Client: The target is DNA dC->dU-editing enzyme APOBEC-3C-like, from Hystricomorpha.

Target sequence: TFLCFEVVRQGDNRLRKGFFLNQVGPQRLHAELRFLSWFHDTWLSPYEFYQVTWYVSWSPCIECAEELTTFLANHPNVTLTIYVSRLYYHQLPAYRAGLRALAKEGACVKVMFFHDFLDCWRRFVHNGSDYFEPWDHLYQNSWDYHQILEGILK

Starting minibinder: FIDFEGVSRKESIKFFSTIALRAQVEEDDEESRELIRRELRRRFPDDLTDEDIEEVVRLVFIP

In silico complex, binder last:
């Protein structure tokens, strides 16, 4: 999974943004877990409040969803919004349960529509004011996944 | 960790494209890979080399 993140510390509106990729090899570490480790070690304070926004290629796997749920339960000062391009293994009960657990813990999980891709472009591309042109069928693909996600979270 | 201020325009385009084009294709097959190549060549002819495009193609399909 590829991950764009933005962290805003609410007290002073200090902002950090960047990227994480999966670590490949014997000790494989997904981008989500790499973010959590970095955020915990460098930013996290119990006396601050944080808004965290992710844009990801794939929704979290079972292990990442469990770790994220535990992290959010232990750190109520963190708000997490996850924008996803596609739902990973959404037919499988364990993956669906992982997404439900995240939502119950307060994470906001959303499928990306055009305005979300545009926001990602504006925030994470050195675009020089270049126009982001939508892909064909963007709305229909997003709507299909949106319906699936809504069914999972009901 | 890759700081946004530390990446080039090319790199930021590659990262964004990986996320965005994931939504455009379902299966890893040659038709899907060619769609990705065509879109990247059309949209970013001055920013991405053929090598950059192939890297994005590979990254799109990595879960």
């Amino acid at each position: 999974t590829f991950l764009c993140f933005e962290v805003v510390r609410q007290g002073d509106n200090r902002l950090r943004k960047g990227f994480f990729l999966n670590q490949v090899g014997p000790q494989r570490l997904h981008a989500e877990l790499r973010f959590l480790s970095w955020f915990h070690d460098t930013w996290l304070s119990p006396y601050e409040f944080y808004q965290v926004t992710w844009y990801v290629s794939w929704s979290p796997c079972i292990e990442c969803a469990e770790e994220l749920t535990t992290f959010l339960a232990n750190h109520p000062n963190v708000t997490l919004t996850i924008y996803v391009s596609r739902l990973y293994y959404h037919q499988l009960p364990a993956y669906r349960a992982g997404l439900r657990a995240l939502a119950k813990e307060g994470a906001c999980v959303k499928v990306m529509f055009f305005h979300d891709f545009l926001d990602c472009w504006r925030r994470f591309v050195h675009n020089g004011s270049d126009y982001f042109e939508p892909w064909d069928h963007l709305y229909q693909n997003s709507w299909d996944y949106h319906q699936i996600l809504e069914g999972i979270l009901k | 960790f890759i700081d946004f201020e530390g990446v080039s325009r090319k790199e930021s385009i590659k990262f964004f494209s990986t996320i965005a084009l994931r939504a455009q294709v379902e299966e890893d097959d040659e038709e899907s890979r060619e769609l990705i190549r065509r879109e990247l060549r059309r949209r970013f002819p001055d920013d991405l080399t053929d090598e950059d495009i192939e890297e994005v193609v590979r990254l799109v399909f990595i879960p």

Consultant: Every structure and outcome here reflects a computed picture of the interface, with nothing measured at the bench.

Client: The first change to the binder is p.Ser12Trp. Ser12, in helix 1, rests against target Val125 and hydrogen-bonds to the His126 backbone. What happens?

Consultant: The predicted effect is strongly negative, and the binder cannot be placed reliably. Tryptophan is probably too bulky for the space serine occupies. The starting design remains the reference.

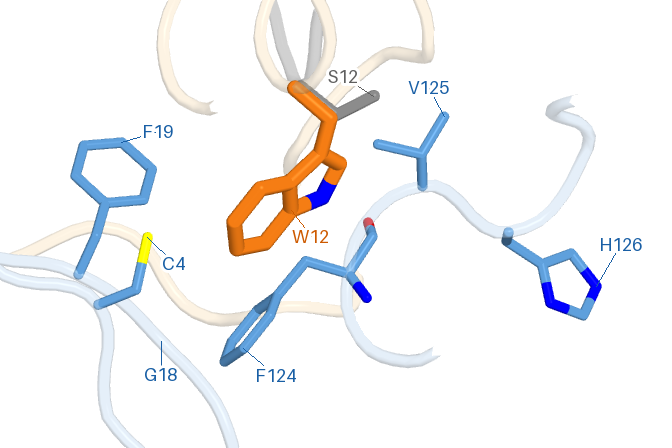
The change p.Ser12Trp, old side chain gray and new orange, with target Phe124, Val125 and His126 in blue. Only one of the repeated predictions is pictured each time, with dashes for its possible hydrogen bonds; only those that persist from model to model count as bonds in the text.

Client: What about p.Phe16Tyr? This helix 1 ring sits among target Cys120, Trp121, Val125, Phe132 and Trp135.

Consultant: The predicted effect is neutral, so the reference stays. Tyrosine loses target Trp135 but touches Phe117 and hydrogen-bonds to its backbone. That bond may at best repay the cost of burying a hydroxyl.

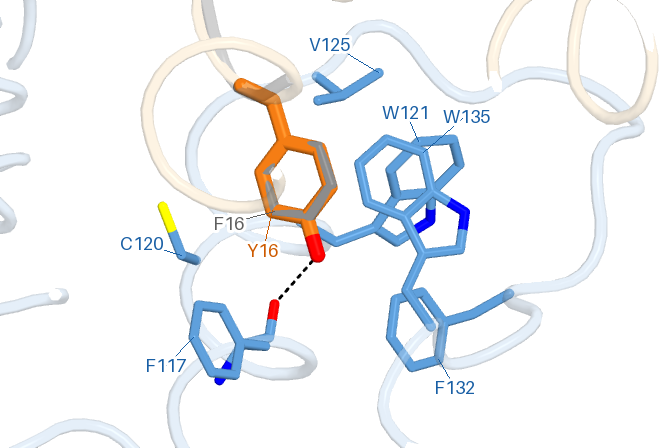
The change p.Phe16Tyr among target Phe117, Trp121 and Trp135.

Client: Next door, Phe15 touches target Phe2 and Phe19. How does p.Phe15Tyr fare?

Consultant: It is expected to enhance affinity, and this variant becomes the reference. Tyrosine keeps the same partners, while binder Ala23 gains target Trp135 and a few other contacts disappear. The contacts do not clearly explain the gain.

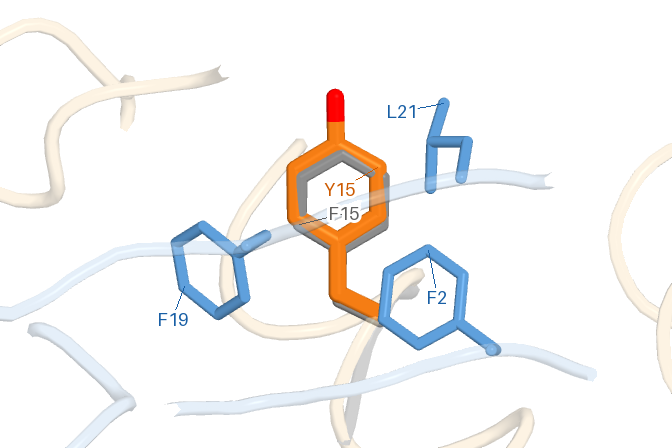
The change p.Phe15Tyr beside target Phe2, Phe19 and Leu21.

Client: Now p.Ile2Ala, p.Ile19Leu and p.Arg43Leu come together. Loop residue Ile2 touches target Phe19 and Leu21; Ile19, in helix 1, meets target Phe2, Cys4, Tyr55, Val56 and Ser85; Arg43, in helix 2, bonds to target Glu133's backbone.

Consultant: The combination is computed to be unfavorable and is dropped. Ala2 loses target Leu21, Leu19 shifts toward target Met112 and Cys120, and Leu43 cannot make arginine's hydrogen bond. Any of these could be responsible.

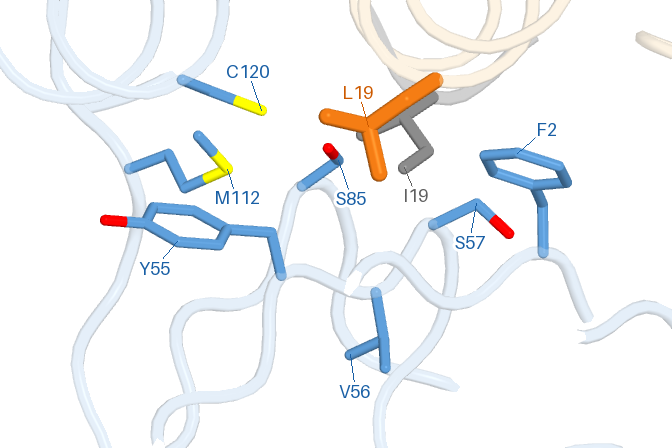
The change p.Ile19Leu with target Tyr55, Val56, Met112 and Cys120.

Client: What does p.Phe16Tyr do with Tyr15 in place? Phe16 now contacts target Cys120, Trp121, Val125 and Phe132.

Consultant: This variant is expected to be a weaker binder, so Phe16 stays. Tyrosine keeps those neighbors but makes no hydrogen bond to the target, which may leave its hydroxyl unsatisfied in hydrophobic surroundings.

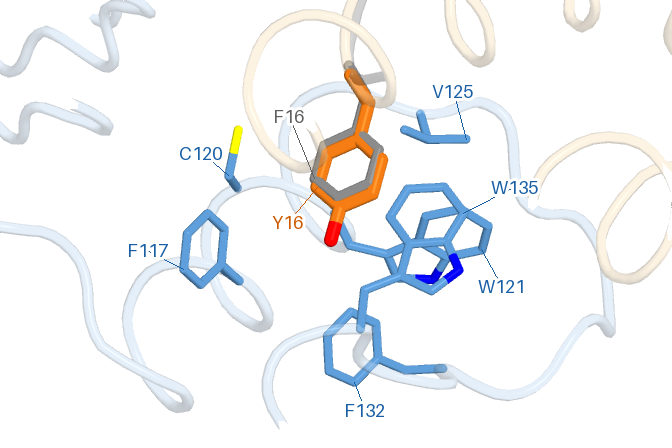
The change p.Phe16Tyr beside target Cys120, Trp121, Val125 and Phe132.

Client: And p.Ala23Arg? Ala23, late in helix 1, touches target Ser85, Phe117 and Trp135, and its backbone bonds to target Arg86.

Consultant: Predicted affinity is about the same, and the reference holds. Arginine adds hydrogen bonds to target Ser142 and the backbones of Ser85, Met112 and Leu138. However, binder Glu26 loses its salt bridge to target Arg86, perhaps cancelling the benefit.

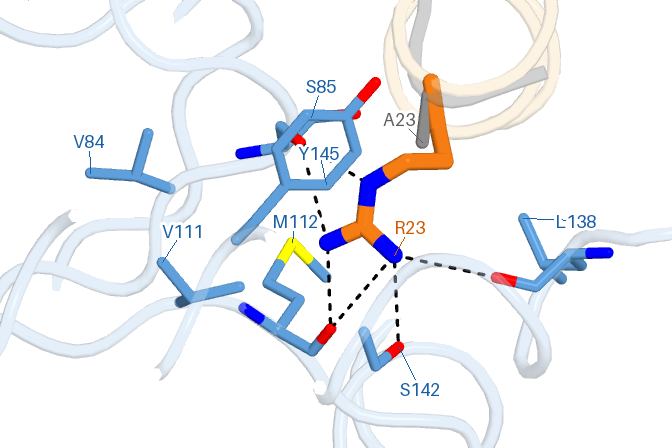
The change p.Ala23Arg with target Ser85, Met112, Leu138 and Ser142.

Client: Next is p.Phe4Val, in the opening loop. Phe4 lies against target Lys17, Phe19, Phe124, Val125 and His126.

Consultant: That is expected to reduce affinity and is not kept. Valine preserves the backbone hydrogen bonds but no longer packs against target Val125 or His126. It seems too short to cover this patch.

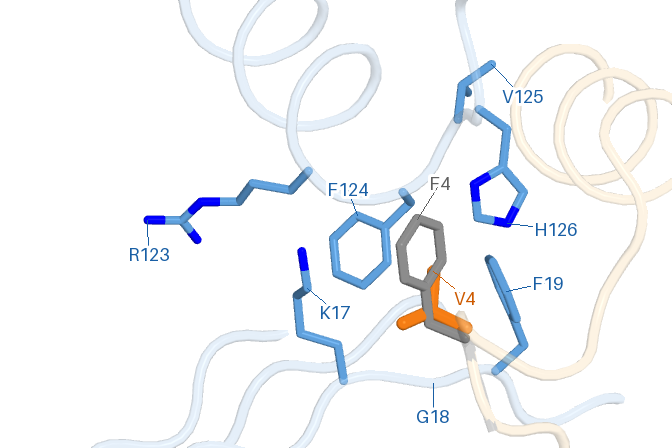
The change p.Phe4Val near target Lys17, Phe19, Val125 and His126.

Client: In the same loop, p.Asp3Ala removes a salt bridge to target Arg16. Does that matter?

Consultant: The computed effect is negligible, leaving the reference as it is. Alanine only grazes target Arg16, Lys17 and Gly18. Salt bridges that compete with water often contribute little, which may apply here.

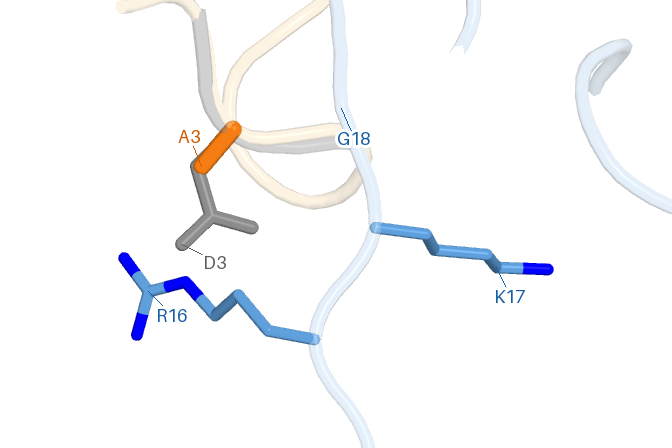
The change p.Asp3Ala beside target Arg16, Lys17 and Gly18.

Client: What of p.Val7Phe? This loop valine touches target Phe19, and its backbone bonds to target His126.

Consultant: The predicted effect is negative, so Val7 stays. Phenylalanine finds no new partner, and binder Ile2 loses its packing against target Phe19. The larger ring may crowd the loop.

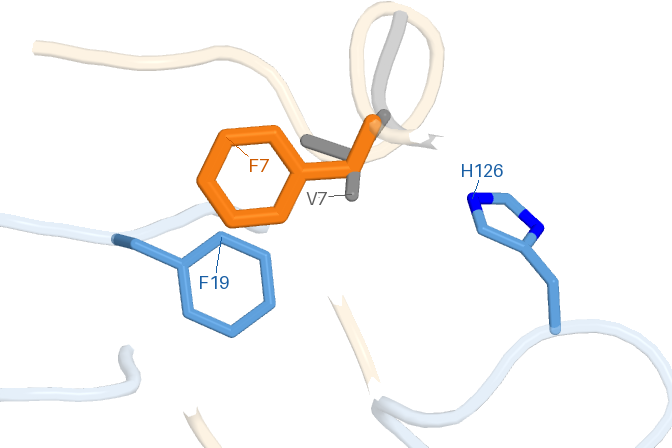
The change p.Val7Phe with target Phe19 and His126.

Client: Consider p.Ala20Phe, p.Glu26Asp and p.Ile62Glu together. Ala20, in helix 1, touches target Phe117 and Trp135. In the loops, Glu26 pairs with target Arg86, and Ile62's backbone bonds to target Trp58.

Consultant: This variant is expected to be a stronger binder and becomes the reference. Phe20 adds target Phe132, Asp26 keeps the salt bridge, and Glu62 makes only glancing contact. Binder Phe16 and Ile19 also gain target Phe117. Fuller packing of this aromatic cluster is a plausible cause, though no change is tested alone.

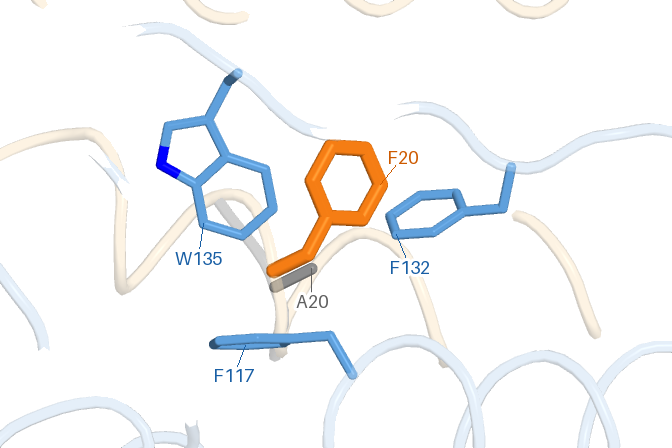
The change p.Ala20Phe among target Phe117, Phe132 and Trp135.

Client: How does p.Phe16Tyr fare in this setting, where Phe16 touches target Phe117, Cys120, Trp121, Val125 and Phe132?

Consultant: It is computed to be unfavorable and is set aside. Tyrosine bonds to target Phe117's backbone but loses packing against that residue. Even with a partner, the hydroxyl apparently offers no advantage in this pocket.

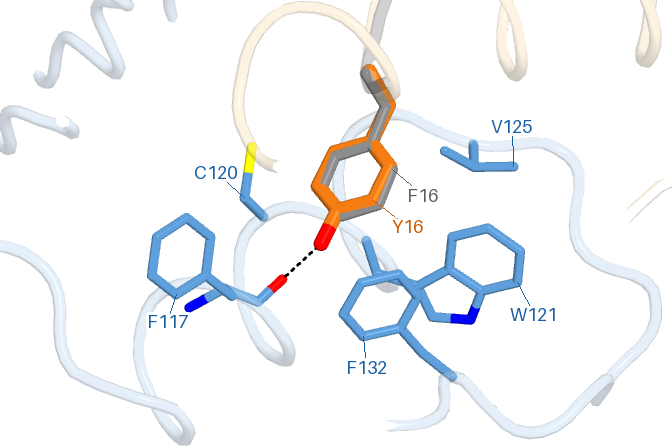
The change p.Phe16Tyr with target Phe117, Cys120 and Phe132.

Client: Then p.Arg43Glu reverses a charge. Arg43 lies against target Glu133 and bonds to the backbones of target Glu133 and Pro134.

Consultant: The reversal is expected to reduce affinity, so Arg43 remains. Glutamate contacts and hydrogen-bonds to target Trp135 instead. It cannot donate to backbone carbonyls, and target Glu133 may repel it.

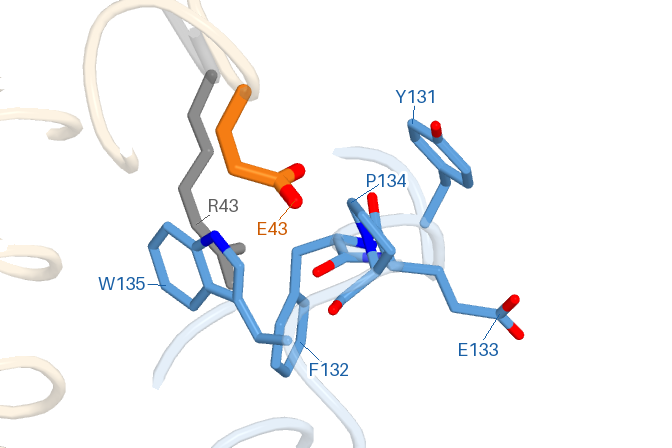
The change p.Arg43Glu near target Glu133, Pro134 and Trp135.

Client: And p.Arg9Lys, in helix 1? Arg9 forms a salt bridge with target Asp130 and bonds to the backbones of target His126 and Asn127.

Consultant: Here the predicted effect is negative, and the reference stands. Lysine retains only packing against target His126. Positive charge alone seems insufficient, since arginine's broad guanidinium group can reach several acceptors at once.

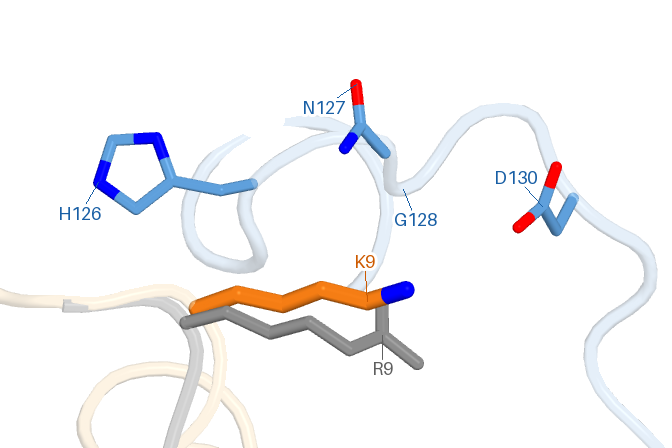
The change p.Arg9Lys beside target His126, Asn127 and Asp130.

Client: Another variant combines p.Arg22Gln, p.Arg42Met and p.Leu59Arg. Arg22, in helix 1, touches target Ser57, Trp58, Ser85 and the like-charged Arg86. Arg42, in helix 2, pairs with target Glu133, and Leu59, in helix 3, brushes target Leu21.

Consultant: It is expected to be a much weaker binder and is discarded. Gln22 bonds to target Ser57 and Arg59 meets target Phe2, but Met42 has no stable partner. The lost salt bridge may contribute, although the changes cannot be separated.

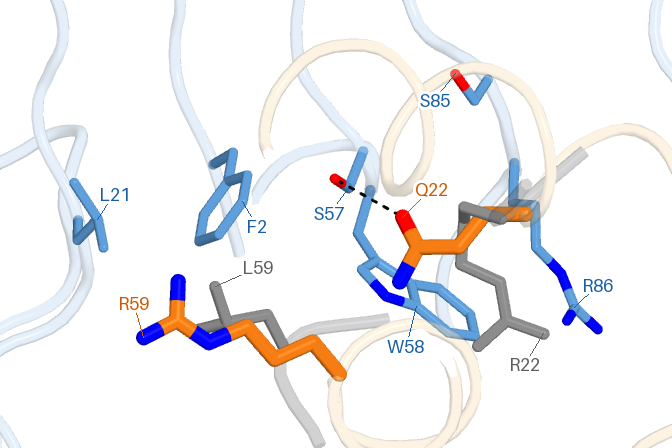
The changes p.Arg22Gln and p.Leu59Arg with target Phe2, Leu21, Ser57 and Arg86.

Client: What does p.Ala23Arg do alongside Phe20 and Asp26? Ala23 now touches target Phe117 and Trp135, with its backbone bonded to target Arg86.

Consultant: The predicted effect is positive, making this the reference. Arginine hydrogen-bonds to target Asn141, Ser142 and the backbones of Ser85 and Met112, and lies against target Tyr145. This time the salt bridge from binder position 26 survives, which may explain the different result.

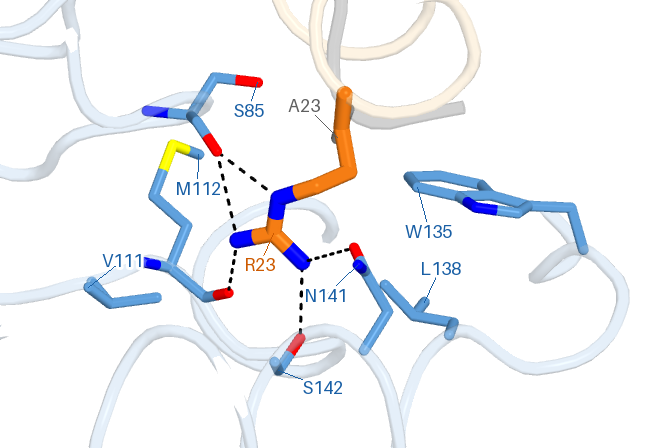
The change p.Ala23Arg among target Ser85, Met112, Asn141 and Ser142.

Client: And p.Arg9Lys on this reference? Arg9 still engages target His126, Asn127 and Asp130.

Consultant: Lysine is computed to be unfavorable and is not adopted. It touches target His126 without the hydrogen bonds or salt bridge, again suggesting that arginine's geometry matters.

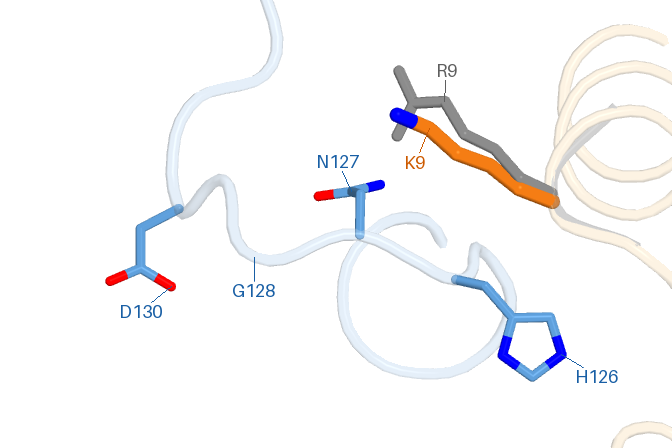
The change p.Arg9Lys near target His126, Asn127, Gly128 and Asp130.

Client: Take p.Ile13Trp, p.Val25Ala and p.Arg42Lys. Ile13, in helix 1, hardly reaches target Val125; loop residue Val25 bonds through its backbone to target Arg86; Arg42 pairs with target Glu133.

Consultant: Together they are expected to reduce affinity sharply, so none is kept. Trp13 meets target Trp121 and Val125, and Ala25 keeps its bond. Lys42 loses the salt bridge, and binder Arg9 loses its bonds to the target backbone. Tryptophan might displace Arg9, but the cause is not isolated.

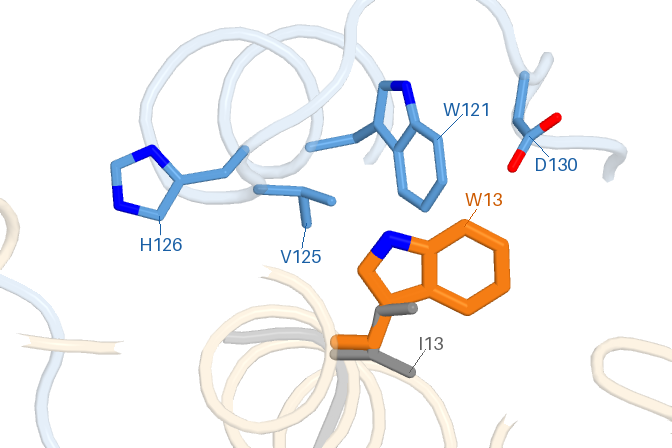
The change p.Ile13Trp with target Trp121, Val125 and His126.

Client: What about p.Phe1Leu? The binder's first residue touches target Phe5, Arg16, Phe20 and Trp38.

Consultant: No real difference is predicted, and Phe1 stays. Leucine keeps all of these except target Arg16, so a smaller hydrophobic side chain appears sufficient.

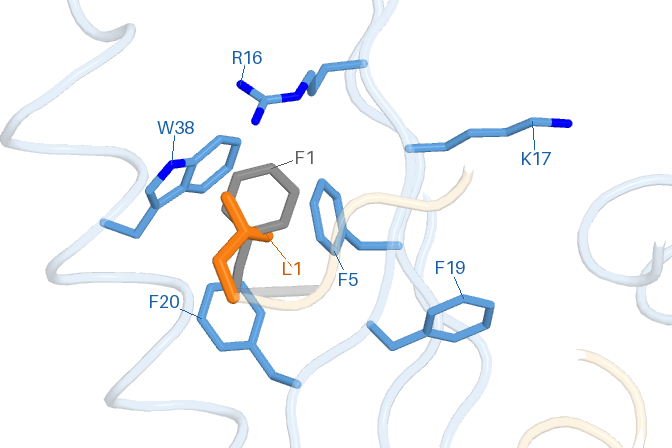
The change p.Phe1Leu beside target Phe5, Arg16, Phe20 and Trp38.

Client: And p.Glu62Pro, in the binder's tail, where Glu62 now rests against target Asn22?

Consultant: It is computed to be neutral, so the reference is unchanged. Proline makes no lasting contact, and binder Pro63 loses its hydrogen bonds to target Thr1 and Asn22. These tail contacts probably contribute little.

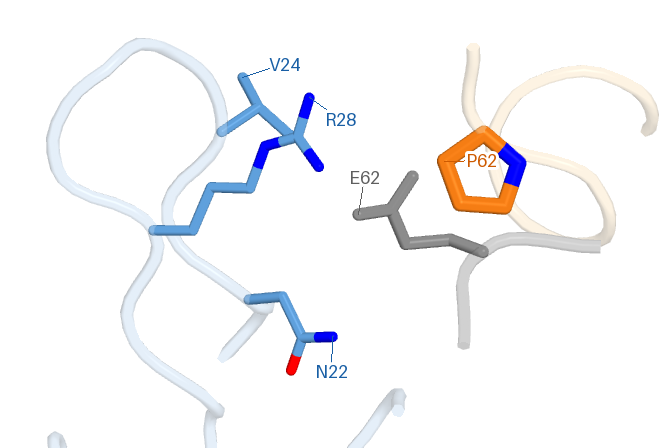
The change p.Glu62Pro near target Asn22, Val24 and Arg28.

Client: Which design comes out best overall?

Consultant: The one carrying p.Phe15Tyr, p.Ala20Phe, p.Ala23Arg, p.Glu26Asp and p.Ile62Glu. It is expected to be a far stronger binder than the starting design, and its interface is predicted with confidence.

Final sequence: FIDFEGVSRKESIKYFSTIFLRRQVDEDDEESRELIRRELRRRFPDDLTDEDIEEVVRLVFEP

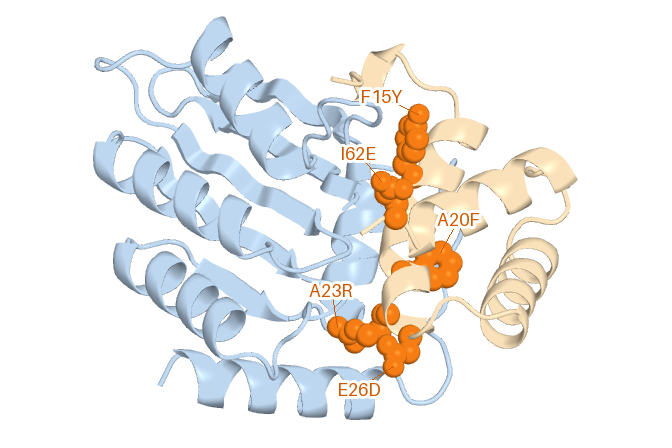
The final complex, target pale blue and binder pale orange, with side chains that differ from the start as orange spheres.

Client: So what does this target want from a binder?

Consultant: The predictions favor a hydrophobic, largely aromatic face. Binder Phe4 covers target Phe19 and Phe124 through His126, while binder Tyr15 meets target Phe2 and Phe19. Binder Phe16, Ile19 and Phe20 gather around target Phe117, though the evidence at positions 19 and 20 comes only from combined changes.

Around that face, they favor arginines that reach the target backbone: Arg9 at target His126 and Asn127, Arg43 at target Glu133, and Arg23 at target Ser85 and Met112. Arg23 helps only in the later reference, where Asp26 stays paired with target Arg86. Arg42 may matter too, since both combinations that replace it fare badly.

The predictions argue against large rings at binder positions 7 and 12, a short side chain at 4, a hydroxyl at 16, lysine at 9 and a negative charge at 43. Positions 1, 3 and 62 tolerate the changes tried.